A binder at this site has to cover oily methionine and leucine side chains without stranding the acids and arginines beside them, which need water or a polar partner. The target is a ferrous iron transporter FeoA-like domain-containing protein from Sutterellaceae, and the binder is an antibody Fv.

Target: MIMKKTMSRIHPLTESDLMTNVTVVRMKLDVSEQEKLSQLGLHQGGTIRVLQRALNEPLLLAIGDARIGVNYETAQKIFVY

Starting design: VH: QVQLQESGPGLVKPSETLSLTCTVSGFSVSDDYWHWVRQAPGKGLEWLGVIFLKGDTFYNTPFTSRLTISVDTSKNQFSLKLSSVTAADTAVYYCARHGEYALDHWGQGTLVTVSS VL: EIVLTQSPDFQSVTPKEKVTITCRASQSVLTRLHWYQQKPDQSPKLLIKHASTLESGIPSRFSGSGSGTDFTLTINSLEAEDAATYYCQQSYVLPFTFGQGTKLEIK

Predicted complex (target, then binder):
Amino acid sequence: MIMKKTMSRIHPLTESDLMTNVTVVRMKLDVSEQEKLSQLGLHQGGTIRVLQRALNEPLLLAIGDARIGVNYETAQKIFVY
Amino acid sequence: QVQLQESGPGLVKPSETLSLTCTVSGFSVSDDYWHWVRQAPGKGLEWLGVIFLKGDTFYNTPFTSRLTISVDTSKNQFSLKLSSVTAADTAVYYCARHGEYALDHWGQGTLVTVSS
Amino acid sequence: EIVLTQSPDFQSVTPKEKVTITCRASQSVLTRLHWYQQKPDQSPKLLIKHASTLESGIPSRFSGSGSGTDFTLTINSLEAEDAATYYCQQSYVLPFTFGQGTKLEIK
Repeated sequence: MIMKKTMSRIHPLTESDLMTNVTVVRMKLDVSEQEKLSQLGLHQGGTIRVLQRALNEPLLLAIGDARIGVNYETAQKIFVY
Repeated sequence: QVQLQESGPGLVKPSETLSLTCTVSGFSVSDDYWHWVRQAPGKGLEWLGVIFLKGDTFYNTPFTSRLTISVDTSKNQFSLKLSSVTAADTAVYYCARHGEYALDHWGQGTLVTVSS
Repeated sequence: EIVLTQSPDFQSVTPKEKVTITCRASQSVLTRLHWYQQKPDQSPKLLIKHASTLESGIPSRFSGSGSGTDFTLTINSLEAEDAATYYCQQSYVLPFTFGQGTKLEIK
């Protein structure tokens, strides 16, 4: 597999570049939150992308053709590379 | 390999709509993120907006009521329309591609003058 | 929006000198700060991405550093061809924003 970056570090989703594919490693969320997000396609091993980050607003994520909003506090607990 | 070229009228009358097209070669417009940036004569760069994926857009706050960015995948082009222009909209308009991290490819720019 | 403030606004410099340009963000942009060079009557050109990564084809006399709110572009030995206006830009939040620019002139 060829990485797009010279190095990838695991980081919170709130620190991802905009408009860049990342892979979900883990979510430090309770089980019910993880299940809700998984039903929307956001799960460990999934590829997602942050489309929009604006001050004082939820992050807009792309998961395939789906678009979901995730508040900043929740996104801080989703780890990607 | 990737090349961007702006085209459109260089003179637009006040209150009319400024319309520009960016023709992309070497890459598909549906596979990346496409931006418009402008620069008034003697001034700095001003980011206008982006179109990404299959038509999602985000416009800079001052332009949300007047700006439309669209894509035509059959012509491999994306476009800018800015309505109700005034002399303050006189600028060089650039189209640009957002690579992995930054705006890594720019068109040559086209001057649009708003004048009676 | 995140405001980027560059310093100085302009600088007149003798060739071969070291030049330092700073960019300060109103809020942290992590390392999502990029530098562009614009020569007269030309399009901007990407020099440095992600604060410190030199874009392919850019001379090694250019370097960048910083994270969070404070960033620096350095030209270690100025060449005459480096006379241009330099802009920082952040891509951490929308809308993207540019600094006001720093014009370098050759003495």

All structures and outcomes here come from computation, and real binding may differ. Binder residues are marked heavy or light and numbered sequentially along each chain; unmarked residues are the target's. Each variant is built on the template, the best design so far.

## Variant 1: CDR-H2

Heavy Asp56 forms a salt bridge with the target's Arg67. If we swap in heavy p.Asp56Tyr, does the predicted hold change? Not really, and the template stays.

The tyrosine lies against Arg67 and hydrogen-bonds to Gln52, which may offset the lost charge pair.

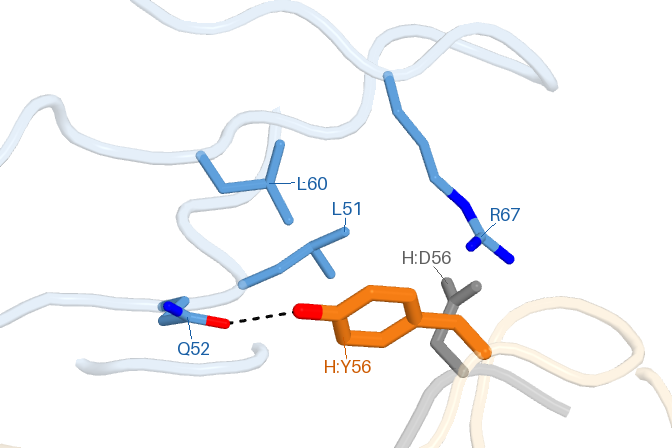
Heavy p.Asp56Tyr, old side chain gray and new orange, with target Leu51, Gln52, Leu60 and Arg67 in blue. Here and below, any dashes link polar atoms that lie close in one sampled model; a bond that most other predictions lack is treated as absent in the text.

## Variant 2: CDR-H2 and CDR-L3

Heavy Asp56 pairs with Arg67, while light Tyr92 hydrogen-bonds to the Thr14 backbone and holds Arg53 through packing and a backbone hydrogen bond. Does heavy p.Asp56Phe/light p.Tyr92Phe impair binding? No, predicted binding improves, and this becomes the template.

The pose shifts. Heavy Phe56 rests on Leu51, and light Phe92 keeps Arg53 but releases Thr14. Heavy Lys54 gains a backbone hydrogen bond to Arg67, while heavy Phe52 leaves Leu51 and light Gln27 leaves Leu55. Nonpolar rings may suit these spots, but neither substitution can be credited alone.

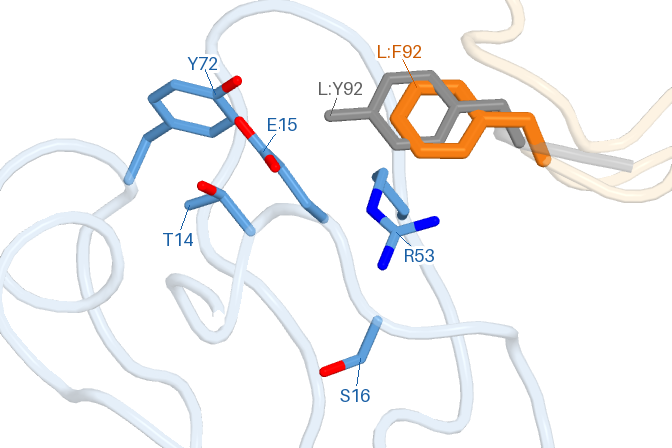
Light p.Tyr92Phe with target Thr14, Arg53 and Tyr72.

## Variant 3: three loops

Heavy Phe56 touches Leu51, light Arg32 engages Asp17 and the Glu15 backbone, and light Phe92 holds Arg53. Is heavy p.Phe56Leu/light p.Arg32Phe/light p.Phe92Ile worse at binding than the template? Yes, it is predicted to be far worse.

No reliable pose emerges. Depriving Asp17 of its positive partner is one plausible cause.

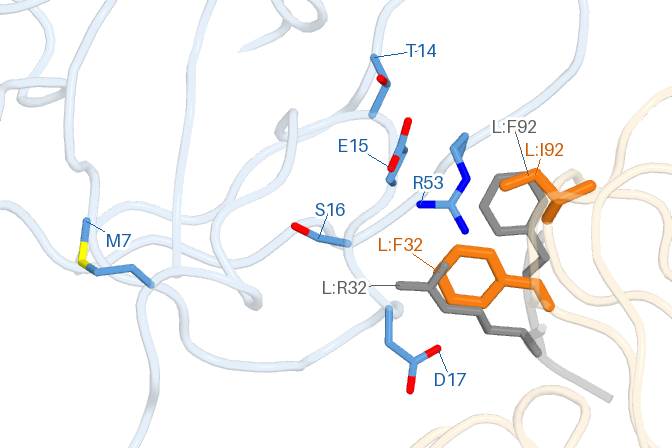
Light p.Arg32Phe/p.Phe92Ile with target Glu15, Asp17 and Arg53.

## Variant 4: CDR-L1 and CDR-L3

Light Leu30 rests against Glu15, and light Phe92 against Arg53. True or false: light p.Leu30Gly/p.Phe92Tyr would outperform the template? False, it is expected to underperform badly.

The binder's placement is uncertain. Glycine removes a side chain and may loosen the loop, although the returning hydroxyl could also contribute.

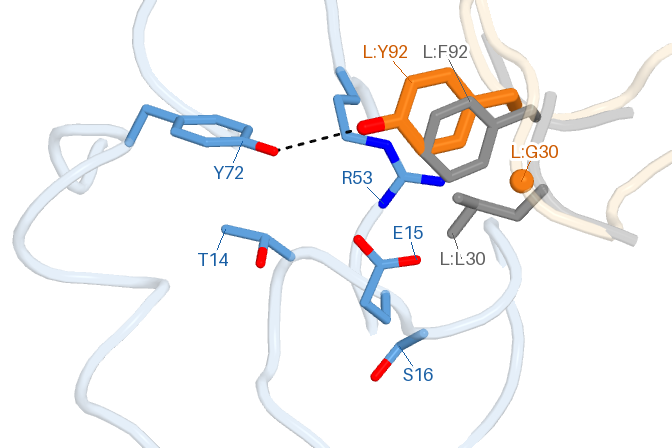
Light p.Leu30Gly/p.Phe92Tyr with target Thr14, Glu15 and Arg53.

## Variant 5: CDR-L1

Light Arg32 lies against Asp17, forms a salt bridge with it and hydrogen-bonds to the Glu15 backbone. True or false: light p.Arg32Lys would favor binding? True in the prediction, and the lysine is carried forward.

Lysine makes the same contacts, so they do not explain the gain. Its smaller charged group may simply fit better.

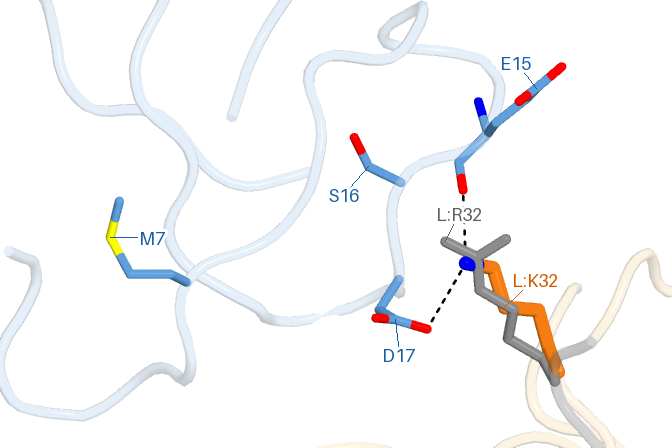
Light p.Arg32Lys with target Glu15, Ser16 and Asp17.

## Variant 6: CDR-L1 and CDR-L3

Light Lys32 engages Glu15 and Asp17, light Ser91 grazes Leu18, and light Phe92 holds Arg53. Does light p.Lys32Ser/p.Ser91Asn/p.Phe92Leu improve or worsen binding? It greatly worsens predicted binding.

There is no dependable pose to inspect. Serine cannot supply the salt bridge and leucine lacks the ring, so either loss may matter.

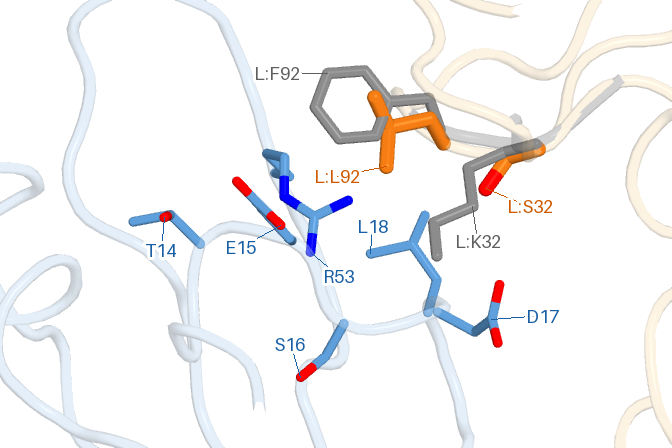
Light p.Lys32Ser/p.Phe92Leu laid onto the template's pose, with target Glu15, Asp17 and Arg53.

## Variant 7: CDR-H2 and CDR-L3

Heavy Phe56 sits against Leu51 and Leu60, while light Ser91 hardly reaches Leu18. If we swap in heavy p.Phe56Trp/light p.Ser91Arg, does the binder hold on differently? Not really; the modelled hold is similar, and the template stays.

The tryptophan covers Met19 and Leu51, and the arginine only brushes Leu18. Heavy His98 gains contact with Met19, and light Phe96 with Leu18. One aromatic ring seems able to replace another here.

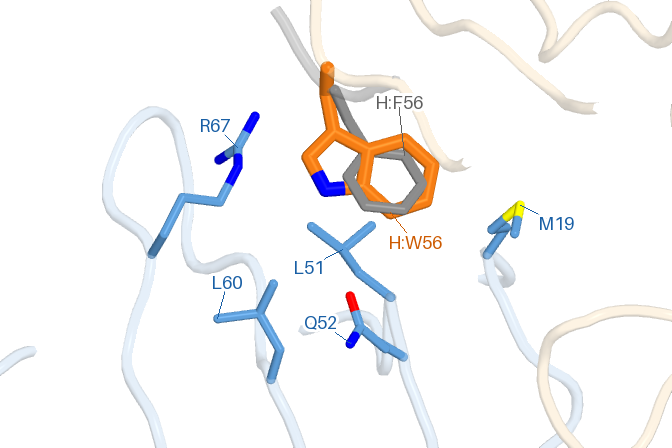
Heavy p.Phe56Trp with target Met19, Leu51 and Leu60.

## Variant 8: CDR-H1 and CDR-L3

Heavy Phe27 has no lasting target contact, whereas light Leu94 nestles among Leu18, Met19 and Gln52. Does heavy p.Phe27Leu/light p.Leu94Ile impair binding? Yes, predicted binding is severely impaired.

Light Ile94 keeps Leu18 and Gln52, loses Met19 and adds a backbone-to-backbone hydrogen bond with Arg53. Heavy Phe52 and heavy Phe58 gain contact with Leu51, while heavy Leu27 stays off the target. Isoleucine's branching may fit poorly, or the heavy substitution may disturb its own loop.

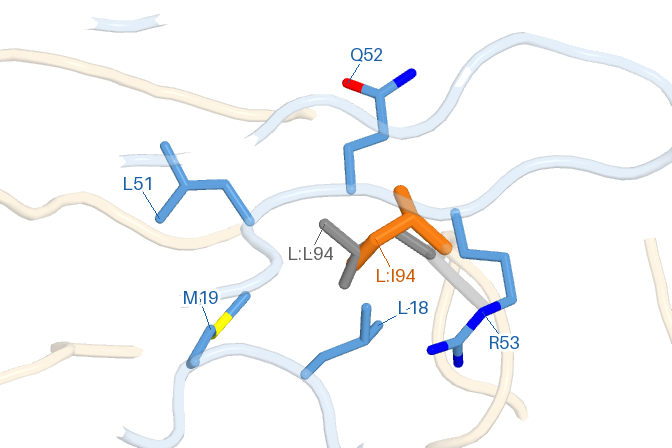
Light p.Leu94Ile with target Leu18, Met19 and Gln52.

## Variant 9: CDR-H2 and CDR-L3

Heavy Gly55 makes a backbone hydrogen bond to Arg67, light Phe92 holds Arg53, and light Phe96 skims Leu18 and Met19. True or false: heavy p.Gly55Arg/light p.Phe92Ser/light p.Phe96Pro would outperform the template? False, its computed binding falls far short.

No trustworthy pose results. Losing the rings may cost packing, and removing glycine or adding proline may reshape the loops.

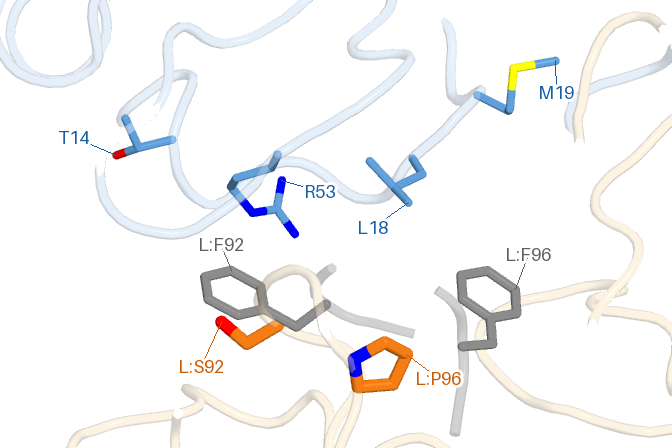
Light p.Phe92Ser/p.Phe96Pro with target Leu18, Met19 and Arg53.

## Variant 10: CDR-H3 and CDR-L1

Heavy Glu100 just reaches Lys4 and Thr6, while heavy Leu103 and light Thr31 make no consistent target contact. True or false: heavy p.Glu100Val/heavy p.Leu103Phe/light p.Thr31Asn would outperform the template? True, it is predicted to bind better, and all three substitutions are carried forward.

The valine only grazes Asp17 and Thr20, the other two remain off the target, and light Leu94 loses Met19. These contacts do not explain the gain; an effect on loop shape is possible.

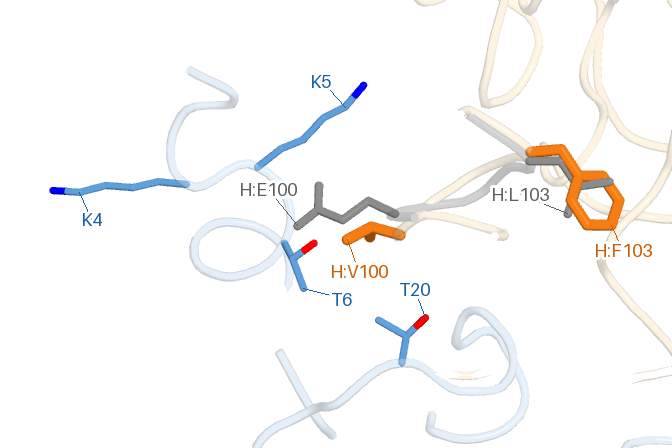
Heavy p.Glu100Val/p.Leu103Phe with target Lys4, Thr6 and Thr20.

## Variant 11: CDR-H2

Heavy Phe52 makes only glancing contact with Arg49. True or false: heavy p.Phe52Leu would favor binding? False, it is expected to disfavor binding.

The leucine settles on Met19 and Leu51, heavy Phe58 gains Leu51, and light Leu94 gains Met19 and a backbone bond with Arg53. However, heavy Gly55 loses Arg67, heavy Phe56 loses Leu51, and light Phe96 loses Met19. The original ring may help position its neighbors.

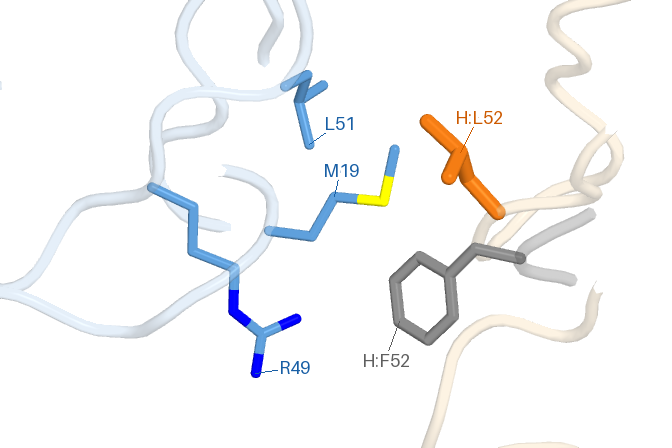
Heavy p.Phe52Leu with target Met19, Arg49 and Leu51.

## Variant 12: CDR-L3

Light Phe92 lies against Arg53 and bonds to it through the backbone. Does light p.Phe92Asp improve or worsen binding? It sharply worsens predicted binding.

The aspartate keeps the backbone bond but trades packing for a salt bridge with Arg53, and heavy Gly55 loses its bond to Arg67. Covering this arginine seems to be worth more than pairing its charge, perhaps because stripping water from a carboxylate is costly.

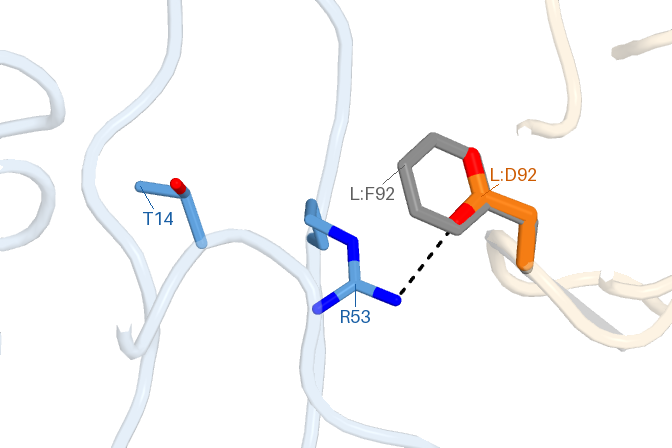
Light p.Phe92Asp with target Thr14 and Arg53.

## Variant 13: CDR-H2 and CDR-L3

Heavy Phe56 covers Met19 and Leu51, and light Phe92 holds Arg53. If we swap in heavy p.Phe56Asn/light p.Phe92Tyr, does the hold change? Yes, the modelled hold is much weaker.

The pose shifts, and the asparagine merely brushes Arg67. The tyrosine keeps Arg53 and adds hydrogen bonds to Tyr72 and the Thr14 backbone. Other contacts form nearby, but heavy Gly55 loses Arg67. Lost nonpolar packing may be responsible, though the hydroxyl's effect cannot be separated from it.

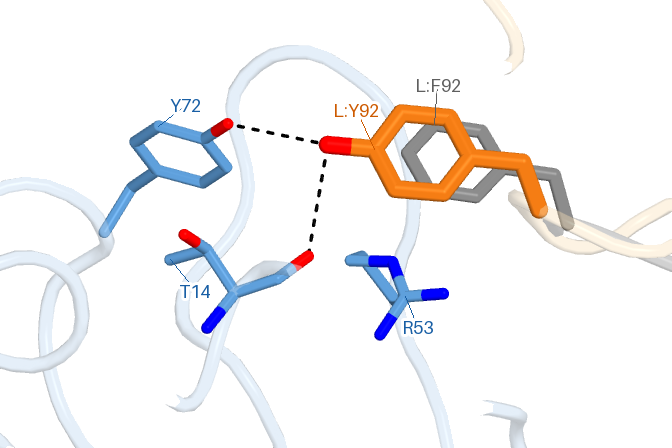
Light p.Phe92Tyr with target Thr14, Arg53 and Tyr72.

## Variant 14: CDR-L1

Light Leu30 leans on Glu15. Does light p.Leu30Asn impair binding? No, predicted binding is about the same, and the template stays.

The asparagine still meets Glu15, suggesting that this contact needs no oily side chain. Light Lys32 loses its salt bridge with Asp17 at no evident cost, so that bridge alone may not be essential.

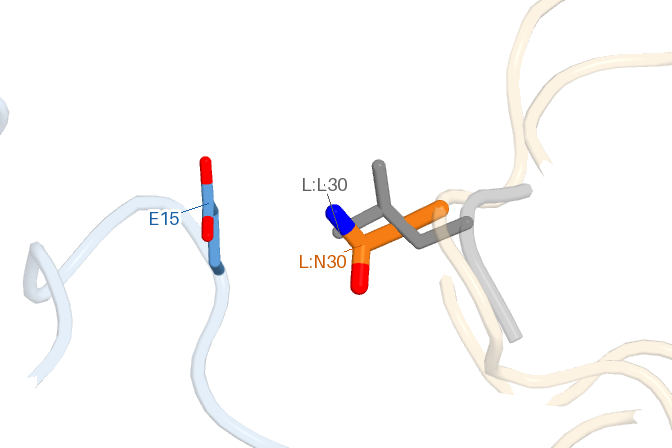
Light p.Leu30Asn with target Glu15.

## Variant 15: CDR-H2

Heavy Phe58 rests on Gln52. Is heavy p.Phe58His worse at binding than the template? No, it is predicted to be roughly equivalent, and it is not carried forward.

The histidine scarcely reaches Gln52. New contacts may compensate: heavy Tyr33 meets Met3, heavy Val100 meets Thr20, and heavy Lys54 makes a backbone hydrogen bond to Arg67.

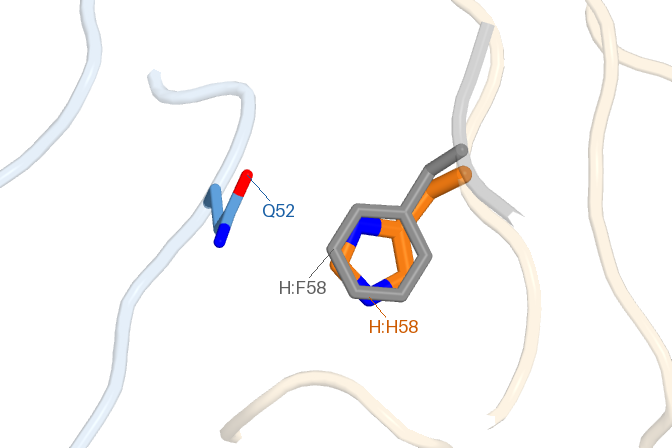
Heavy p.Phe58His with target Gln52.

## What the predictions favor

Variant 10 is the best overall and is predicted to bind far better than the start, with a confidently modelled interface. It carries heavy p.Asp56Phe/p.Glu100Val/p.Leu103Phe and light p.Thr31Asn/p.Arg32Lys/p.Tyr92Phe.

Final design: VH: QVQLQESGPGLVKPSETLSLTCTVSGFSVSDDYWHWVRQAPGKGLEWLGVIFLKGFTFYNTPFTSRLTISVDTSKNQFSLKLSSVTAADTAVYYCARHGVYAFDHWGQGTLVTVSS VL: EIVLTQSPDFQSVTPKEKVTITCRASQSVLNKLHWYQQKPDQSPKLLIKHASTLESGIPSRFSGSGSGTDFTLTINSLEAEDAATYYCQQSFVLPFTFGQGTKLEIK

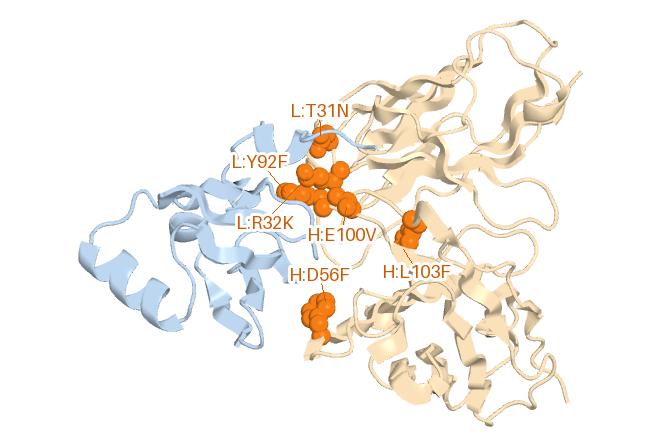
The final complex, target pale blue and binder pale orange, with side chains that differ from the start as orange spheres.

The predictions favor nonpolar cover over the target's Leu18, Met19 and Leu51, supplied by heavy Tyr33, heavy Val50, an aromatic ring at heavy 56, light Leu94 and light Phe96. Beside Glu15 and Asp17 they prefer lysine to arginine at light 32, with light His50 also hydrogen-bonding to Asp17. Against Arg53 they favor phenylalanine at light 92, alongside light Val93, while the heavy Gly55 backbone serves Arg67.

Light 30 tolerates asparagine, and heavy 58 histidine. The clearest choices to avoid are aspartate at light 92 and leucine at heavy 52. Combined substitutions also cast doubt on uncharged residues at light 32, nonaromatic ones at heavy 56, glycine at light 30 and isoleucine at light 94. At this site, an added hydrogen bond or salt bridge is no assurance of better predicted binding.